Researcher: The target is a four-helix bundle protein from a Gemmatimonadota bacterium, possibly a single domain of it.

Target sequence: MDRSFCGVGRTPCSRPAIRRLPPDERFSLAAQWRRAAYSVALNLAEGAARTSRANFRRHVDIARGSLDELESILELVRALDYLSESELQALRASRSNCAKMVAGLLRRLRDD

Starting minibinder: MEKLLKRLKEKDRRTVRVVPKKLKKASKRLRRSDDDDEEDVEAFEKAAESVLSFMVEIFVPIDELEEEE

Modelled complex:
């Protein structure tokens, strides 16, 4: 066991590399990230308010596309060392589980 | 979950909490038949729970990124 895990259990995450970015780049990243995350939630909520399965499914599909965009953003976040590997793994697992559940919902909505 | 929700801005918290309620209402409204769609209800509930969990988890680092100033 000469190579230990980084972030064993409660090891706090450090964000040193992201702090070296100019403020404009940090705000642009945060804005893109927030927009994609809102798109997931708002399209699911908006779709759920529709009266037809087809309109609902269309909004859920938009939410799925935003989940795909979030995967690309997490790759950028990893390249910038904003989050630790354990934080990234947790977020990617949560995103992947969410994407699977949304895909299941799409399948249940498609038979019209 | 409530501790993570407290780290979110008020607008984000409201949006995250509404999604499960709207999906549950939609599952009841859009059922195909009386008893044949238990799998549909389960799919709606799983999607709602996973979205809630993911939104809480992802907004925290976004807010921290914005607060580095």
């Amino acid at each position: 066991m000469d190579r230990s895990f980084c972030g064993v259990g409660r090891t706090p995450c450090s964000r040193p590399a992201i702090r070296r970015l100019p403020p404009d780049e940090r705000f642009s990243l945060a804005a893109q990230w927030r927009r994609a995350a809102y798109s997931v939630a708002l399209n699911l909520a908006e779709g759920a308010a529709r009266t037809s399965r087809a309109n609902f499914r269309r909004h859920v599909d938009i939410a799925r596309g935003s989940l795909d965009e979030l995967e690309s953003i997490l790759e950028l976040v990893r390249a910038l060392d904003y989050l630790s590997e354990s934080e990234l793994q947790a977020l990617r697992a949560s995103r992947s589980n969410c994407a699977k559940m949304v895909a299941g919902l799409l399948r249940r909505l498609r038979d019209d | 979950m409530e501790k993570l929700l407290k780290r979110l801005k008020e607008k984000d918290r409201r949006t995250v909490r509404v999604v499960p309620k709207k999906l549950k209402k939609a599952s009841k409204r859009l059922r195909r038949s009386d008893d044949d769609d238990e799998e549909d209800v389960e799919a709606f509930e799983k999607a709602a729970e996973s979205v809630l969990s993911f939104m809480v988890e992802i907004f925290v680092p976004i807010d921290e990124l914005e607060e580095e100033e």

Modeller: All structures and binding effects here are predicted by computer, not measured in a laboratory.

Researcher: The first step is Phe54→Ser, in the binder's third helix. The phenylalanine nestles among the target's Leu67, Leu70, Ser94, Arg95 and Cys98. What happens?

Modeller: The variant is expected to be a much weaker binder, and it cannot be placed reliably on the target. The ring probably anchors the helix in a largely hydrophobic pocket that serine is too small and polar to fill.

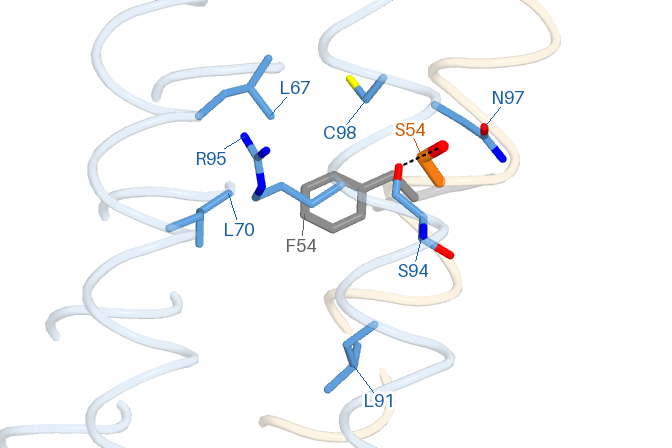
Phe54→Ser near the target's Leu67, Leu70 and Cys98, with the old side chain gray, the new one orange and target residues blue. In every panel, a dashed line is a polar contact in that particular model; the text counts only contacts that most of the models share.

Researcher: What about Leu23→Glu, Phe44→Arg and Glu64→Arg together? Leu23, in the binder's second helix, touches the target's Phe56. In the third, Phe44 touches Phe56 and Leu105, while Glu64 grazes Tyr82.

Modeller: The set is predicted to diminish binding, leaving the binder's position uncertain. Putting charges against the hydrophobic patch around Phe56 is a plausible cause, though no single mutation can be blamed.

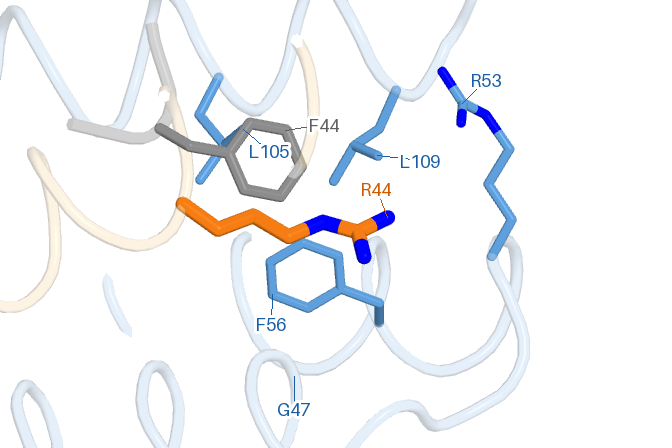
Phe44→Arg, with the target's Arg53, Phe56 and Leu105.

Researcher: And Val51→Glu? This valine in the binder's third helix rests against the target's Leu44 and Cys98.

Modeller: It is predicted to be harmful, and no dependable binding arrangement emerges. Glutamate probably brings too much length, and an unpaired charge, into a confined spot.

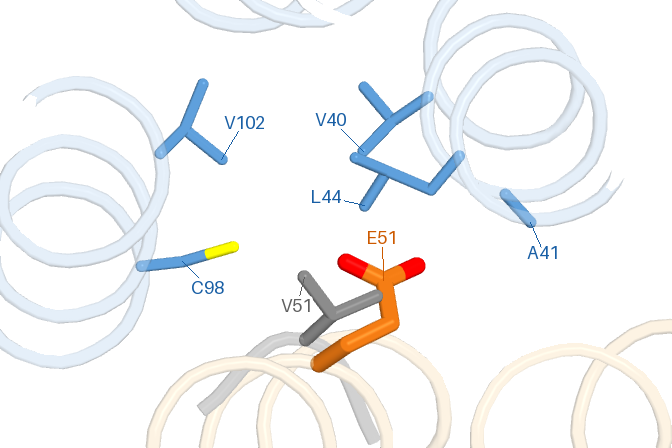
Val51→Glu, with the target's Leu44, Cys98 and Val102.

Researcher: Near the binder's C-terminus, Glu66 touches the target's Ala30 and forms a salt bridge with Arg34. How does Glu66→Lys fare?

Modeller: It is predicted to bind worse. The lysine lies against Phe27 and Ala30 but brings a positive charge close to Arg34, so repulsion is a likely cause. Farther away, the binder's Ala47 loses contact with the target's Met101 and Leu105.

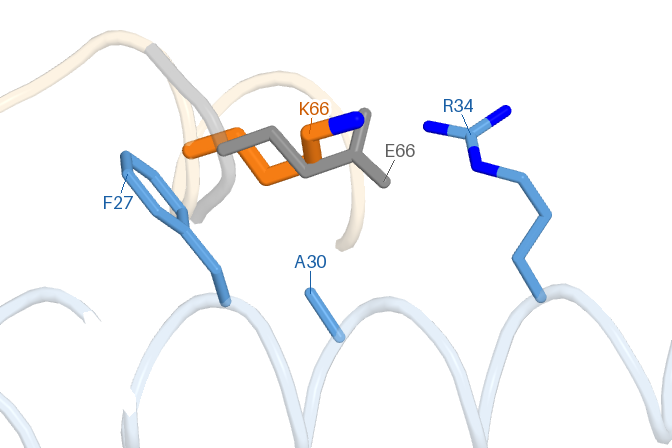
Glu66→Lys, with the target's Phe27, Ala30 and Arg34.

Researcher: Next come Asp12→Asn, Lys46→Leu and Glu57→Asn. The binder's Asp12 pairs with the target's Arg34 and hydrogen-bonds to Tyr38. Lys46 lies against Met101, and Glu57 hydrogen-bonds to Ser94.

Modeller: The combination is predicted to be tolerated, with little change in binding. Asn12 has no lasting partner, Leu46 only brushes Met101, Asn57 only brushes Leu91, and contacts shift along the binder's second helix. The lost polar bonds seem dispensable, perhaps because water can satisfy the same groups. The template is still the starting design.

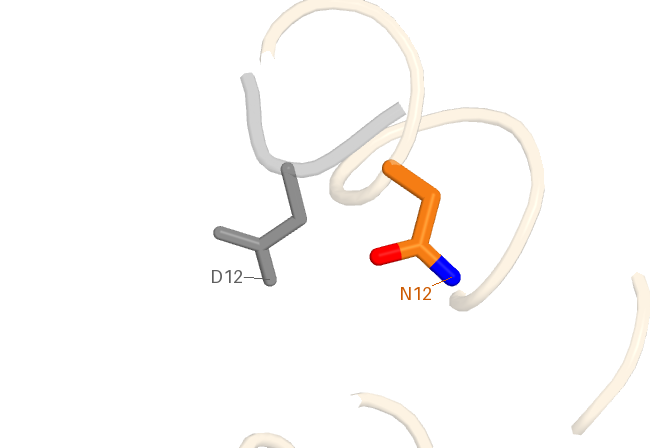
Asp12→Asn, with the old binder laid onto the new pose and no target residue near enough to draw.

Researcher: What does Glu66→Gly do? It removes the binder side chain that touches the target's Ala30 and pairs with Arg34.

Modeller: It is predicted to be harmless, though no improvement. Glycine makes only glancing contact with Phe27 and Ala30. The salt bridge thus appears optional, which suggests that lysine's problem is the positive charge it adds.

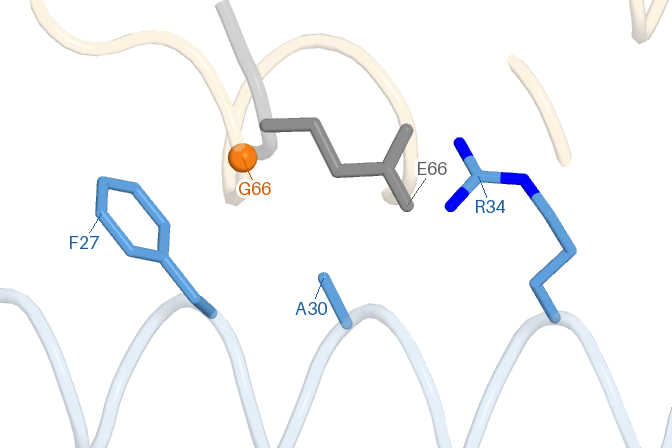
Glu66→Gly, with the target's Phe27, Ala30 and Arg34.

Researcher: Now take Asp12→Trp, Leu30→Trp and Met55→Phe. The binder's Asp12 engages the target's Arg34 and Tyr38. Leu30 leans on Arg53 and Phe56, with a backbone hydrogen bond to Arg53, and Met55 covers Ala41.

Modeller: These are predicted to be highly damaging, and the complex has no trustworthy geometry. The bulky rings may keep the helices from lying close to the target, but their separate effects are unknown.

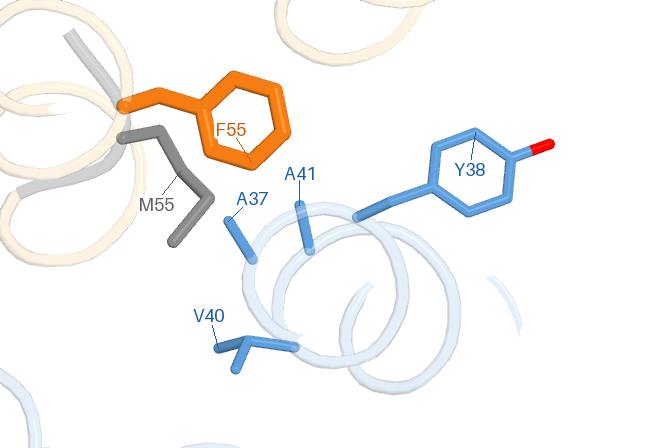
Met55→Phe, with the target's Ala37, Tyr38, Val40 and Ala41.

Researcher: What about Phe54→Gln, at the binder position enclosed by the target's Leu67, Leu70 and Cys98?

Modeller: That variant is predicted to bind far worse, with no clear placement. Glutamine is longer than serine yet also fails, suggesting that the pocket needs a broad nonpolar surface as well as reach.

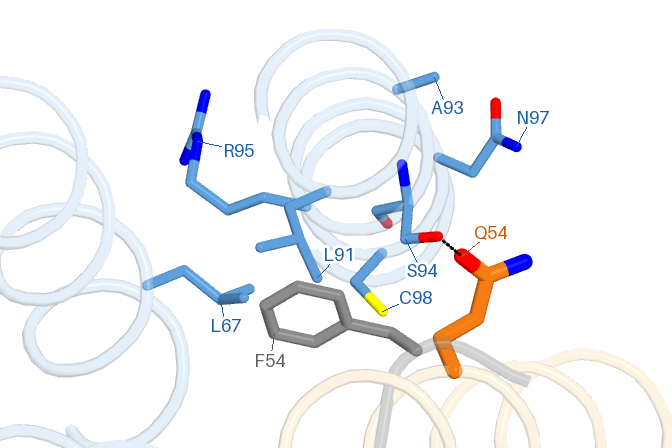
Phe54→Gln, with the target's Leu67, Leu91, Arg95 and Cys98.

Researcher: The next step combines Val19→Asp, Lys46→Leu and Glu68→Phe. The binder's Val19 touches the target's Ala41, Lys46 touches Met101, and Glu68 skims Arg26.

Modeller: Binding is predicted to stay about the same, so the template stands. Asp19 makes no consistent contact, Leu46 rests on Met101, and Phe68 still only skims Arg26. The binder's Ala26 loses the target's Ala48 and Phe56, while its Leu23, Ala43 and Phe44 gain contacts, which may compensate.

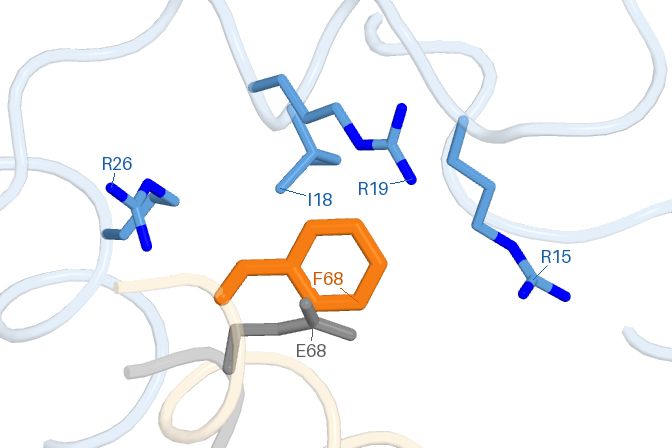
Glu68→Phe, with the target's Arg15, Ile18, Arg19 and Arg26.

Researcher: How about Val51→Tyr, where the binder meets the target's Leu44 and Cys98?

Modeller: It is predicted to diminish binding sharply, and how the two proteins would meet is unclear. Together with the glutamate result, this suggests there is little room here.

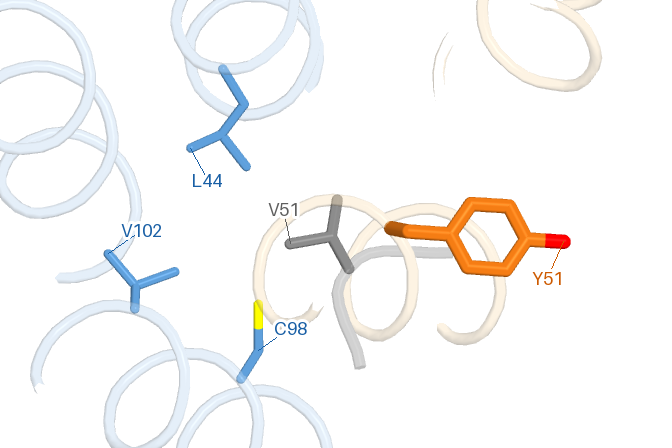
Val51→Tyr, laid onto the earlier design's pose, with the target's Leu44, Cys98 and Val102.

Researcher: And Val51→Ser, replacing that same valine against the target's Leu44 and Cys98?

Modeller: This is expected to be a stronger binder, and it becomes the template. Serine touches the target's Ala41 instead. In the binder's second helix, Thr15 gains a hydrogen bond to Tyr38, Arg29 gains one to the backbone of Ala49, and Leu23 reaches Ala45, while Asp12, Val19 and Lys22 each give up some contact. A smaller side chain probably lets the helices settle more comfortably.

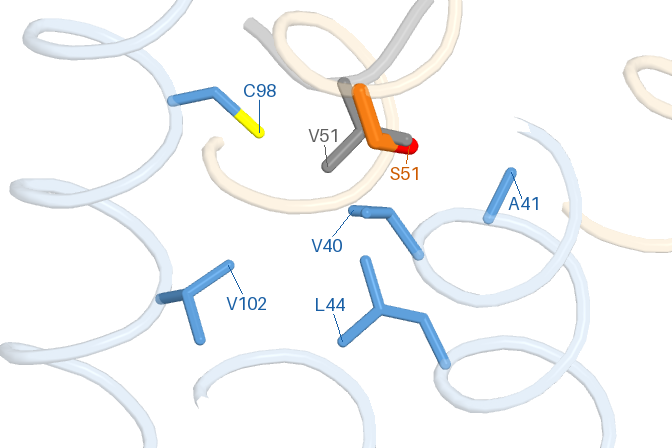
Val51→Ser, with the target's Val40, Ala41, Leu44 and Cys98.

Researcher: On this template, the binder's Leu65 lies among the target's Ile18, Arg26, Leu29, Ala30, Trp33 and Tyr82, with backbone hydrogen bonds to Arg26 and Tyr82. What does Leu65→Gln do?

Modeller: The mutation is predicted to be damaging. Glutamine keeps no stable contact, and the binder's nearby Ile58 and Phe59 lose the target's Leu91 and Ala37, although Phe59 gains Arg34. Leucine probably holds this end of the helix in a nonpolar hollow that suits an amide poorly.

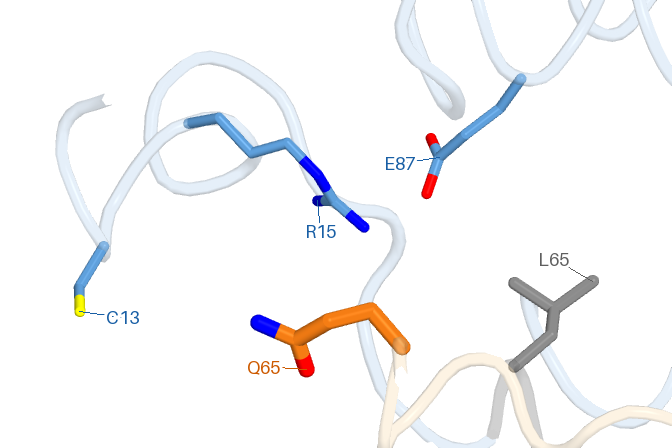
Leu65→Gln, with the old binder laid onto the new pose and the target's Cys13, Arg15 and Glu87 drawn.

Researcher: Consider Thr15→Met, Phe54→Glu and Glu69→Arg. The binder's Thr15 hydrogen-bonds to the target's Tyr38, Phe54 fills the pocket at Leu67 and Leu70, and the terminal Glu69 grazes Arg19.

Modeller: The result is expected to be a far weaker binder, with no reliable fit to the target. Phe54→Glu is the main suspect, since the other polar replacements there fare so poorly alone, but this step does not isolate it.

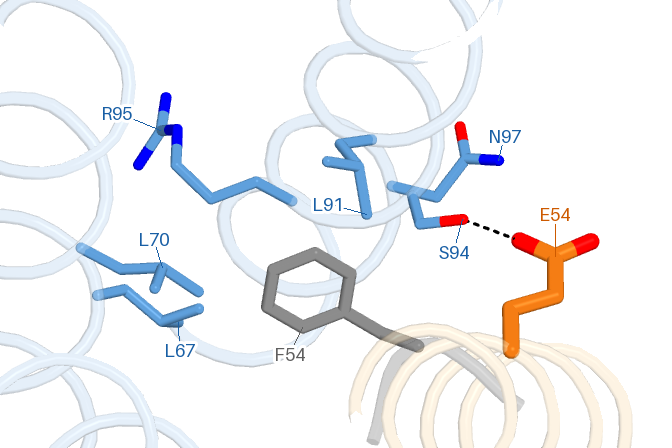
Phe54→Glu, with the target's Leu67, Leu70, Ser94 and Arg95.

Researcher: What about Glu39→Asp, Ser51→Thr and Leu65→Arg? The binder's Glu39 forms a salt bridge with the target's Arg108, Ser51 touches Ala41, and Leu65 occupies the hollow by Trp33 and Tyr82.

Modeller: Together they are predicted to be harmful. The shorter Asp39 touches Arg108 without the salt bridge, Thr51 meets Val40 and Ala41, and Arg65 has no settled partner. Losing the leucine may well contribute, as with glutamine, but the mutations' shares cannot be separated.

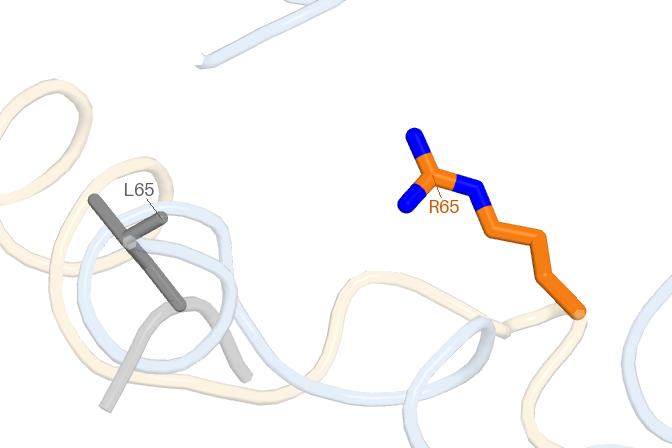
Leu65→Arg, with the old binder laid onto the new pose and no target residue within drawing range.

Researcher: The binder's Glu64 forms a salt bridge with the target's Arg15 in this template. How does Glu64→Lys fare?

Modeller: It is predicted to be tolerated, with no clear gain, so it is not kept. Lysine just brushes Arg19 and Tyr82, and the binder's Arg29 loses its bond to the target's Ala49. A salt bridge to a loop at the interface's edge probably adds little.

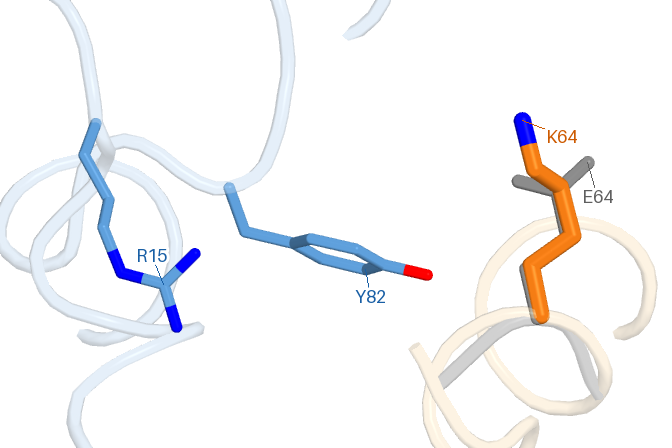
Glu64→Lys, with the target's Arg15 and Tyr82.

Researcher: Now take Asp36→Tyr, Phe44→Tyr and Pro61→Thr. Asp36, in the loop before the binder's third helix, pairs with the target's Arg53. Phe44 touches the target's Leu44, Ala48, Phe56 and Leu105. Pro61 rests on Trp33, with a backbone hydrogen bond to Tyr82.

Modeller: This set is predicted to boost binding greatly, and it is carried forward. Tyr36 lies against Arg53 and Phe56, Tyr44 keeps the phenylalanine's partners, and Thr61 touches Leu83. The binder's Asp35 also gains a backbone hydrogen bond to Arg53, while Thr15 loses its bond to Tyr38. The new ring may extend the aromatic cluster around Phe56, and removing proline may relax the helix, but none of the mutations can be credited alone.

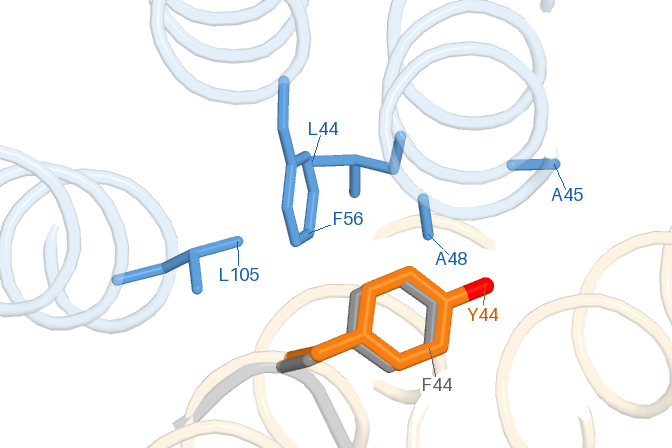
Phe44→Tyr, with the target's Leu44, Ala48, Phe56 and Leu105.

Researcher: Which design is best overall?

Modeller: That last one, carrying Val51→Ser, Asp36→Tyr, Phe44→Tyr and Pro61→Thr. It is predicted to bind far better than the starting design, with a confidently modelled interface.

Final sequence: MEKLLKRLKEKDRRTVRVVPKKLKKASKRLRRSDDYDEEDVEAYEKAAESSLSFMVEIFVTIDELEEEE

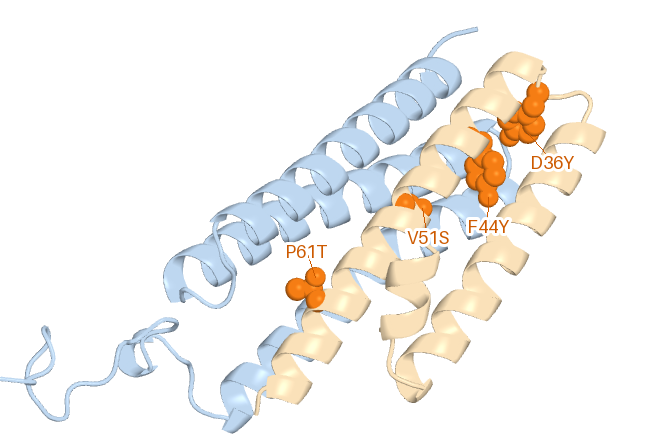
The final complex, with the target pale blue, the binder pale orange and side chains that differ from the start as orange spheres.

Researcher: So what does this target want from a binder?

Modeller: The predictions favor a large hydrophobic side chain, here phenylalanine, at binder position 54, in the pocket by the target's Leu67 and Leu70. Position 51 does best small, with serine preferred to valine. Leucine is favored over glutamine at 65, although its partner in the final design is the target's Leu83. Tyrosines at 36 and 44, around the target's Phe56, and threonine at 61 are favored as a set.

Acidic binder residues face the target's Arg34, Arg53 and Arg108, but the salt bridges from positions 12, 64 and 66 each look expendable. The predictions argue against polar residues at 54, bulk or charge at 51, and a positive charge at 66 beside Arg34. On evidence from combined mutations only, they also discourage charges at 23 and 44 and large rings at 12, 30 and 55.